The target was a transcriptional regulator of the ArsR family, from Spirochaetaceae. Its site spanned helices, strands and connecting loops, and the binder was an antibody Fv, numbered sequentially along each chain. Every structure and outcome described here was a computed prediction, untested by experiment.

Target sequence: MERSDLLRAEVRAGVLKAMAHPTRIYIVDLIHRTGQHCVQDLSLQVGVDASTISRHLSLLKHAGILTDRKEGTTVYYSLGCDCIGEFMTGLEKVVLAKQARENRLLESLLDRG

Starting design: VH: QVQLVQSGAELKKPGSSVKVSCKASGYTFTDYTMNWVKQAPGQGLEWIGRIIPDNGLTHYNQDFKDKATLTVDKSTNTAYMELSSLRSEDTAVYYCARIQSSYLYDWGQGTLVTVSS VL: DIQMTQSPSTLSASVGDRVTITCKASENIEKKLSWYQQKPGKAPKLLIYGASRLQTGVPSRFSGSGSGTDFTLTISSLQPDDFATYYCGQGFVVPGTFGQGTKVEVK

Computed backbone of the complex, before any changes:
Amino acid sequence: MERSDLLRAEVRAGVLKAMAHPTRIYIVDLIHRTGQHCVQDLSLQVGVDASTISRHLSLLKHAGILTDRKEGTTVYYSLGCDCIGEFMTGLEKVVLAKQARENRLLESLLDRG
Amino acid sequence: QVQLVQSGAELKKPGSSVKVSCKASGYTFTDYTMNWVKQAPGQGLEWIGRIIPDNGLTHYNQDFKDKATLTVDKSTNTAYMELSSLRSEDTAVYYCARIQSSYLYDWGQGTLVTVSS
Amino acid sequence: DIQMTQSPSTLSASVGDRVTITCKASENIEKKLSWYQQKPGKAPKLLIYGASRLQTGVPSRFSGSGSGTDFTLTISSLQPDDFATYYCGQGFVVPGTFGQGTKVEVK
């Protein structure tokens, strides 16, 4: 593996690590489905205190997954690019394919008794 | 197959109120934000506000804060907008629209509200 | 609030013409720009999202470009179905806002 290939892989892994948390995945999906939100909106909707939400948002923003914009005294968060929505769709397909294989295996074992 | 079906046209007198409905089908109603948009005759589009059906959280355009009230009925998958203290400048077509990300993907057919003495 | 200014307000064109409509945001909205088409008596219809992405079912003669504050909608070869009013909109911040519209009419 060339050094440039490894560096590219490390950059990609960094972005994926920023998403690798149930709360952060939920936040990204929520923003994708319902639009931009401030910390207070997300705290209410996710059911987690504002300081914890703010830490998660900072990680997602730093990785480029979310972007923010201040309007008056309120900061709103939205998807860093529209491609994030497509990524979330692809991830769901992987989860569903895995479940389909597991269901077929279970059915095969039950048929053999 | 997303459909937003709005209630019929309304003719109202100044000072009265009106409640416009928007019945959603073809998707999970509580998963997406519902928006309302005003279009006065011969005019452009003006955002009124939004409501998140899952918890009732609302955000209003400042210009409509004392005019419009947004609610939902999760049991019937229906969003409502009530306009109070109607005046002639409230005459418009009102749309409900479903957002995804930053964009209004699906629109109702519109409800004409006419305010005349 | 972010103001959206469209140009021109009205555009006379013939079938086959290349049509260009511009939209300027008062502040940087990145690529959080949408274009809508509205025909008389009908609801608006989403054409372009994310400044340049075509919505499903929209003909390839429509294209969008731009980032930041300056955005363009182009119809490469105008068809009879394309005579309508076009609006740009932003949903980057609350409140969401729209341009005043551009009416494309028969020359």

Each candidate was made from the parent, meaning the best design up to that point, and was compared with it.

The first candidate combined heavy-chain Q100Y and S101L in CDR-H3. Q100 had packed against target H32, and S101 had shared a backbone-to-backbone hydrogen bond with the same residue. The predicted effect on binding was strongly unfavorable. The model could not place the binder reliably, so no new contacts could be read. Two bulkier side chains may have crowded a close backbone approach, but neither could be blamed individually.

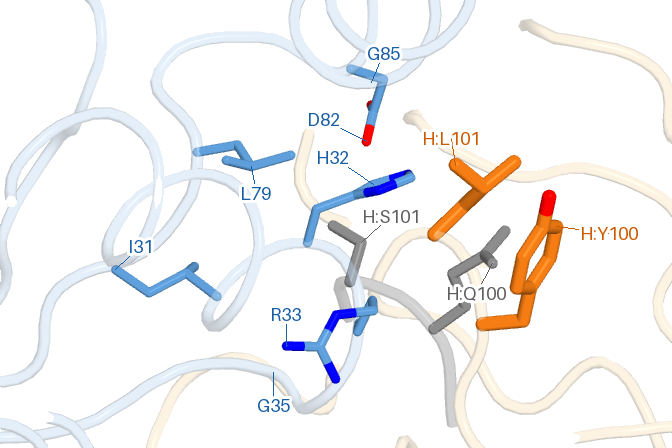
Heavy-chain Q100Y and S101L are laid onto the parent's pose near target H32, R33 and D82, with old side chains in gray, new ones in orange and target residues in blue. Here and below, any dashes link polar atoms that lie close in one sampled model; some don't hold up in repeat predictions, and the text doesn't count them.

Heavy-chain R50E altered a CDR-H2 arginine that had formed a salt bridge with target D41 and a hydrogen bond to the backbone of target Q36. Carrying it, the binder was predicted to be severely impaired. No dependable complex emerged. Glutamate cannot donate that hydrogen bond, and its negative charge would probably have repelled the aspartate.

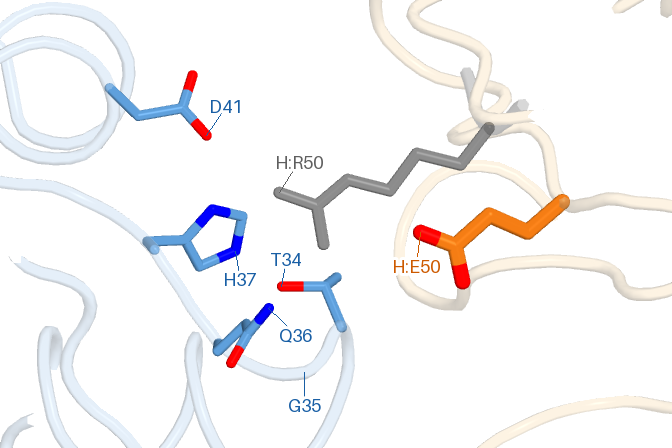
Heavy-chain R50E is shown with target Q36, H37 and D41.

Heavy-chain L57K was paired with light-chain R53Y. The leucine had rested against target D41 and L44, while the arginine had lain against target D82 and formed a salt bridge with target E86. Modelled in complex, this candidate appeared to be a weaker binder. K57 packed only on D41, and Y53 made no lasting contact. Heavy-chain S101 and light-chain K32 gained polar contacts with target D82, but the losses included the salt bridge between heavy-chain R50 and target D41. The disrupted charge pairs offered a plausible explanation.

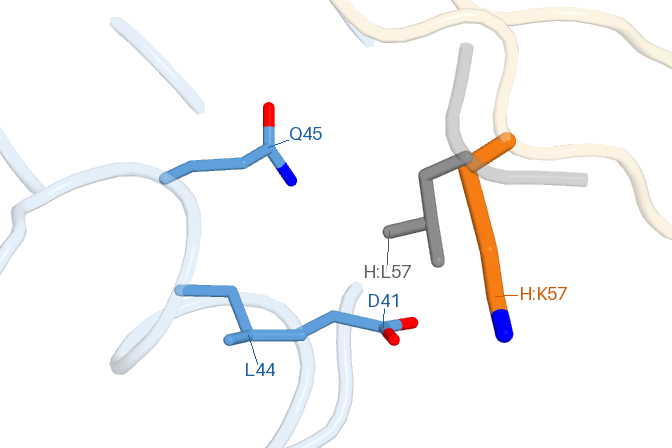
Heavy-chain L57K is shown beside target D41, L44 and Q45.

The next candidate carried heavy-chain N55L with light-chain N28Q and G91E. The asparagines had only grazed target Q45 and R69, respectively, and the glycine's backbone had hydrogen-bonded to target Q36. Their joint effect on predicted binding was unfavorable. L55 packed on target L44 and Q45, Q28 made a backbone hydrogen bond to target R69, and E91 kept the glycine's bond. However, heavy-chain L57 and I99 lost their packing on target D41 and T34, respectively. Accommodating a glutamate may have shifted the interface, although the cause was not isolated.

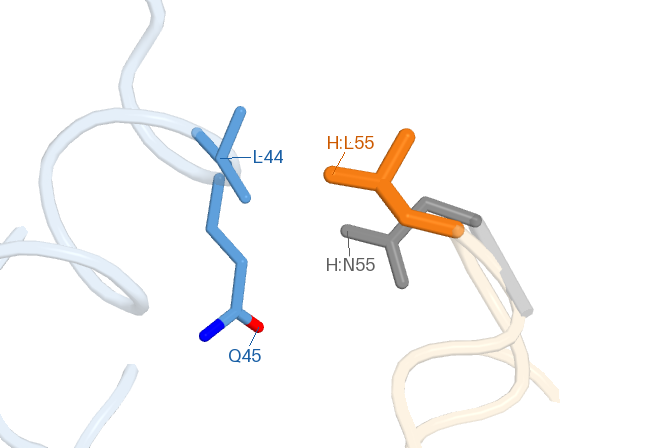
Heavy-chain N55L is shown beside target L44 and Q45.

Heavy-chain Q100L, on its own, replaced the glutamine that lay against target H32. With it, predicted binding was essentially unchanged from the parent. Leucine packed on the same histidine, while heavy-chain L57 slipped away from target L44. Position 100 apparently needed no polar group to make its contact.

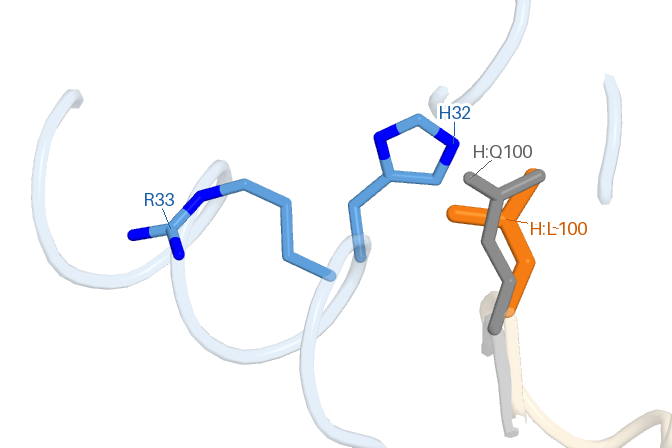
Heavy-chain Q100L is shown near target H32 and R33.

Heavy-chain N55Y put an aromatic ring in place of the asparagine that had brushed target Q45. The modelled candidate seemed about equal to the parent as a binder. Y55 packed on target L44 and Q45, heavy-chain I52 also reached Q45, and heavy-chain R50 added a hydrogen bond to target Q36. The position evidently had room for a large residue, but extra contacts did not ensure a better design.

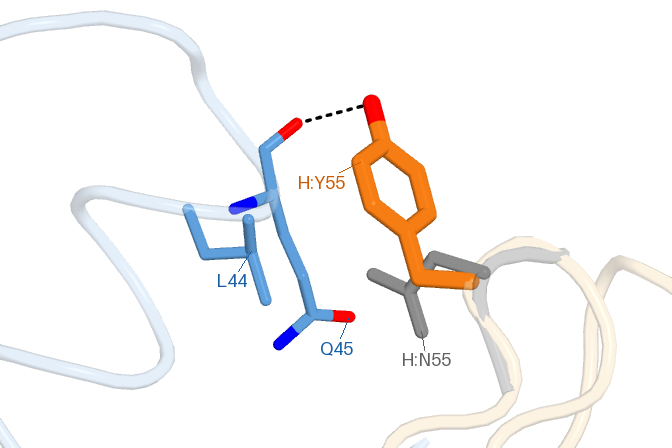
Heavy-chain N55Y is shown with target L44 and Q45.

Light-chain V93S and V94L changed neighboring residues in CDR-L3. V93 had packed on target R69 and E71 and made a backbone hydrogen bond to target Q36, while V94 had packed on target Q36 and Y76. The computed effect on binding was favorable, and this candidate became the parent. S93 stayed against R69, and L94 retained both of its valine's partners. Light-chain F92 took over the backbone bond to Q36, and light-chain I2 gained packing on R69. Light-chain D1 lost a hydrogen bond to target E71, but also its proximity to that like charge. Reduced repulsion and a better-seated loop may both have helped, with the credit belonging to the pair.

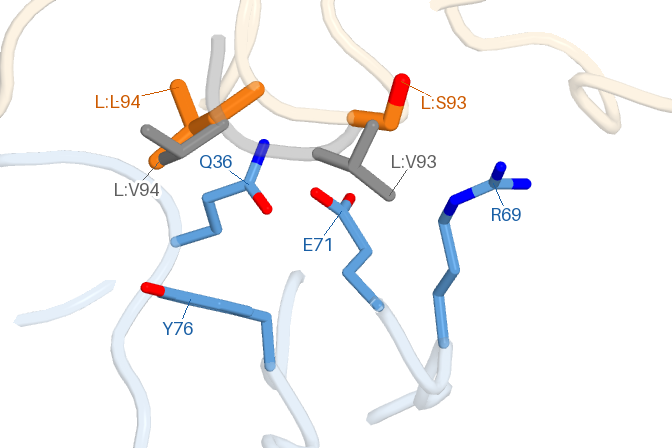
Light-chain V93S and V94L are shown among target Q36, R69, E71 and Y76.

Light-chain E30N shortened and neutralized a CDR-L1 glutamate that had both packed on and hydrogen-bonded to target T67. Relative to the new parent, the binder was predicted to be impaired. N30 held no stable contact with the target. Asparagine can form hydrogen bonds, but it probably lacked the reach or the strong charged acceptor that suited this threonine.

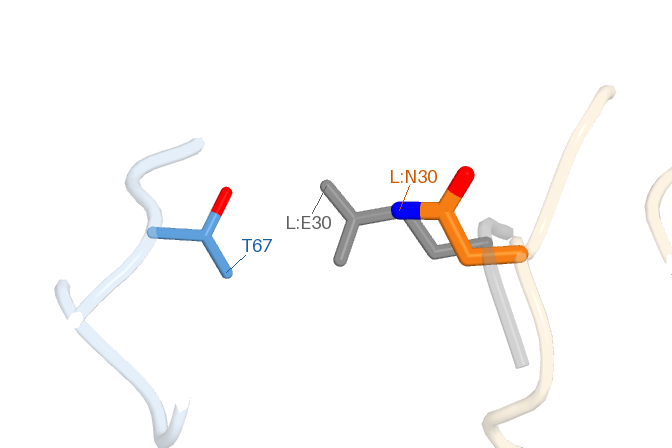
Light-chain E30N is shown near target T67.

Heavy-chain S101N came together with light-chain E30Y, changing the serine whose backbone bonded to target H32 and the glutamate that held target T67. In the model, this candidate looked like a weaker binder. N101 kept the backbone bond, packed on H32 and hydrogen-bonded to target D82. Y30, however, scarcely reached T67, and light-chain R53 lost its packing on D82. Both replacements of E30 had thus given up the threonine's hydrogen bond, making that loss the likelier cause.

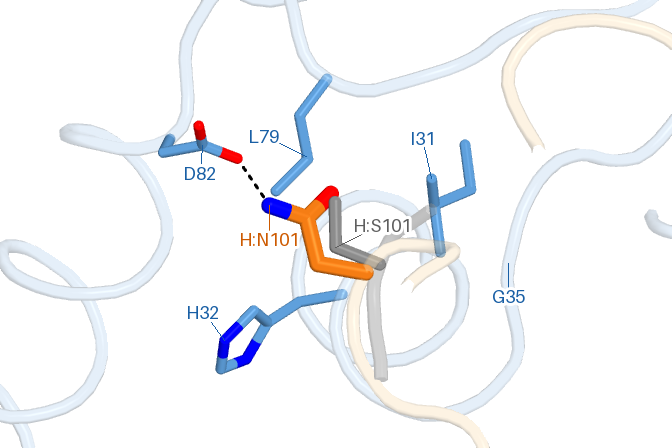
Heavy-chain S101N is shown with target I31, H32, L79 and D82.

Heavy-chain T33L replaced a CDR-H1 threonine that had packed on target T34 and hydrogen-bonded to its backbone. The effect on binding was predicted to be highly unfavorable. The binder no longer settled into a credible position. Leucine is larger and has no hydroxyl, so it may have crowded the site while leaving a target backbone group without a partner.

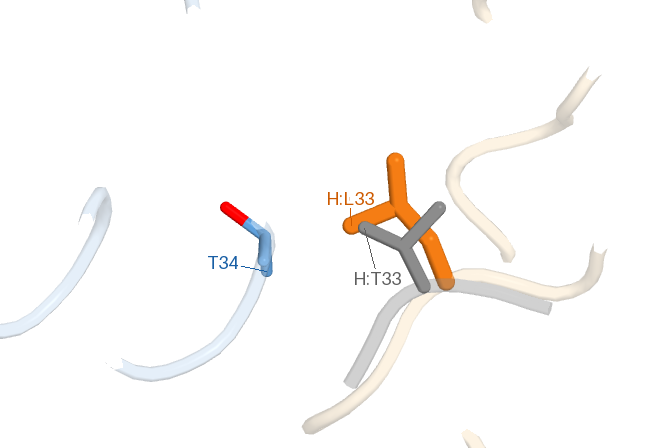
Heavy-chain T33L is shown next to target T34.

Light-chain K31N and G50K changed two residues that had each made only glancing contact with target D82. Carrying both, the binder was greatly impaired in predicted binding. Its placement on the target became uncertain, and the faint original contacts did not explain so large an effect. Lysine may not have fitted the space or backbone shape of the glycine, but the substitutions were not separated.

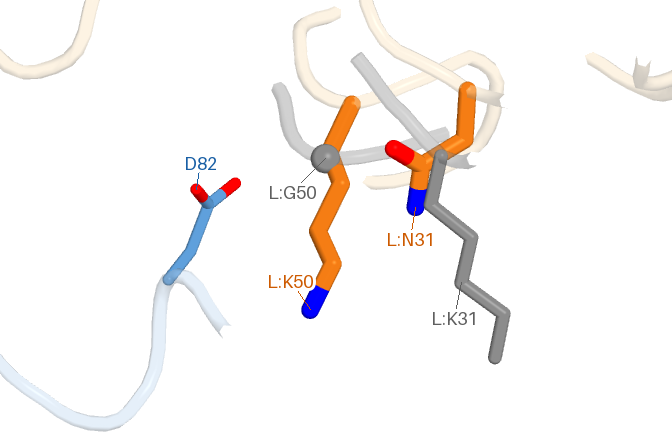
Light-chain G50K and K31N are shown near target D82.

Another candidate joined heavy-chain N55K and Q100L with light-chain E27D. N55 had skimmed target L44 and Q45, Q100 had packed on target H32, and E27 had formed a salt bridge with target R69. The modelled complex suggested a stronger binder, and all three substitutions passed into the next parent. K55 packed on L44 and Q45, L100 remained against H32, and heavy-chain I52 gained packing on target T34, while D27 had no persistent contact in this model. The source of the gain was unclear, since Q100L alone had been neutral in an earlier parent, as had similar packing by Y55.

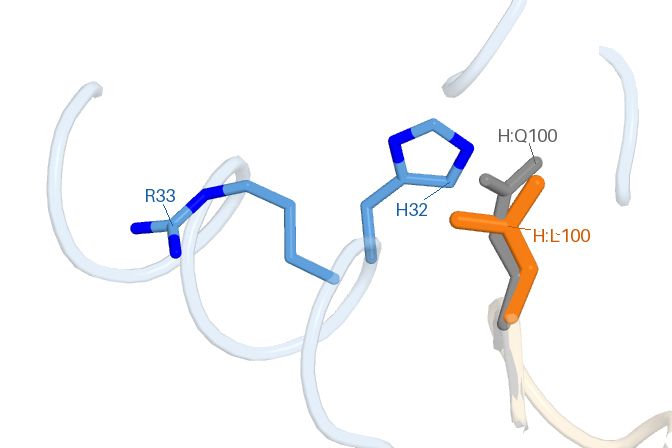
Heavy-chain Q100L is shown beside target H32 and R33.

Heavy-chain Y32G and L100I were combined with light-chain L94H. The tyrosine had packed on target R33, the heavy-chain leucine on target H32, and the light-chain leucine on target Q36 and Y76. The predicted effect on binding was adverse. All three new residues made only marginal contact. Hydrogen bonds also disappeared between heavy-chain T33 and target T34, and between the light-chain G91 and F92 backbones and target Q36. The original packing may have helped to hold those polar groups in register.

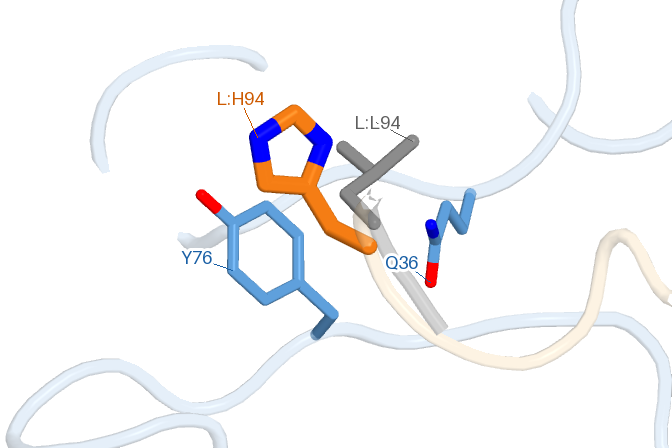
Light-chain L94H is shown with target Q36 and Y76.

Heavy-chain I99Q exchanged a CDR-H3 isoleucine, which had packed on target T34, for a polar residue. With this substitution the binder was predicted to be improved, and it became the parent. Q99 lay only loosely along target R33 through Q36, but heavy-chain R50 gained a hydrogen bond to Q36. A flexible amide may have suited this polar stretch better than a branched hydrocarbon, with the benefit arising indirectly.

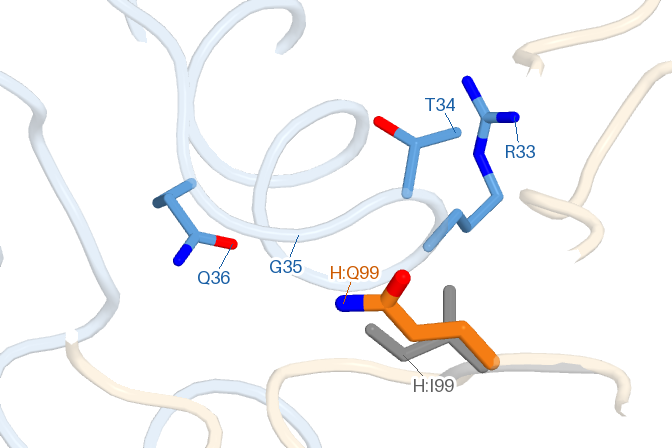
Heavy-chain I99Q is shown along target R33, T34, G35 and Q36.

Heavy-chain I52S and S101H were introduced with light-chain G91L. I52 had packed on target T34 and H37, while the backbones of S101 and G91 had bonded to target H32 and Q36, respectively. As modelled, the candidate seemed to bind more weakly. Both backbone bonds survived, and H101 added packing on target L79 and hydrogen bonds to its backbone and to target D82. S52, though, retained only slight contact. The lost isoleucine packing may have outweighed the gains, or leucine may have fitted poorly at position 91, where glutamate had also accompanied a decline.

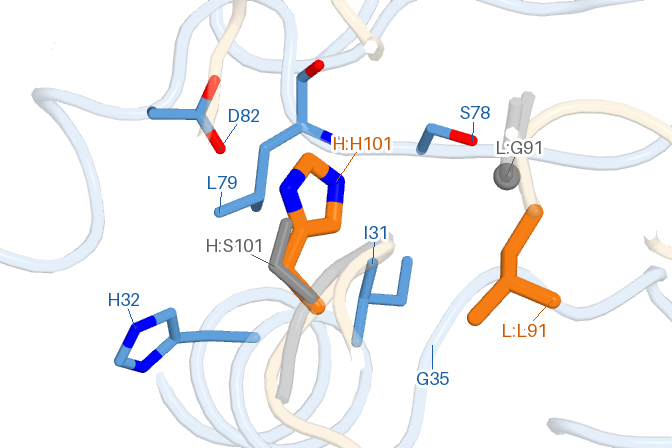
Heavy-chain S101H and light-chain G91L are shown near target H32, G35, L79 and D82.

The best design overall was therefore the I99Q candidate, which carried heavy-chain N55K, I99Q and Q100L and light-chain E27D, V93S and V94L. It was predicted to bind far better than the starting design. Its confidently modelled interface included a hydrogen bond from light-chain S93 to target E71 and, this time, a salt bridge between light-chain D27 and target R69.

Final design: VH: QVQLVQSGAELKKPGSSVKVSCKASGYTFTDYTMNWVKQAPGQGLEWIGRIIPDKGLTHYNQDFKDKATLTVDKSTNTAYMELSSLRSEDTAVYYCARQLSSYLYDWGQGTLVTVSS VL: DIQMTQSPSTLSASVGDRVTITCKASDNIEKKLSWYQQKPGKAPKLLIYGASRLQTGVPSRFSGSGSGTDFTLTISSLQPDDFATYYCGQGFSLPGTFGQGTKVEVK

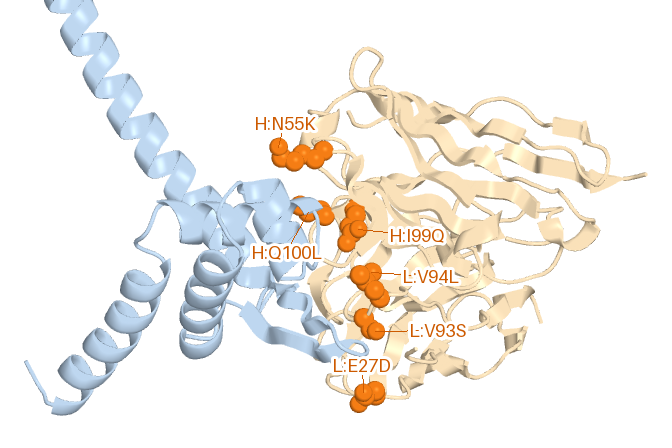
The final complex is shown with the target in pale blue, the binder in pale orange and the side chains that differ from the start as orange spheres.

Overall, the predictions favored a close, largely polar fit around target H32 through H37. The clearest preferences were heavy-chain T33, with its small hydroxyl-bearing side chain, heavy-chain R50 as a positive hydrogen-bond donor, and glutamine at heavy-chain position 99, along with light-chain E30 reaching target T67. Combined substitutions gave more tentative support to aromatic or aliphatic packing from heavy-chain Y32 and I52, to light-chain S93 with L94, and to light-chain R53 facing target E86. Heavy-chain position 55 tolerated long side chains, and position 100 accepted glutamine or leucine. The predictions argued against a negative charge at heavy-chain position 50, leucine at heavy-chain position 33 and added bulk at heavy-chain positions 100 and 101 together, and suggested caution in replacing light-chain G50 or G91. They favored preserving the existing hydrogen bonds and packing over simply adding contacts.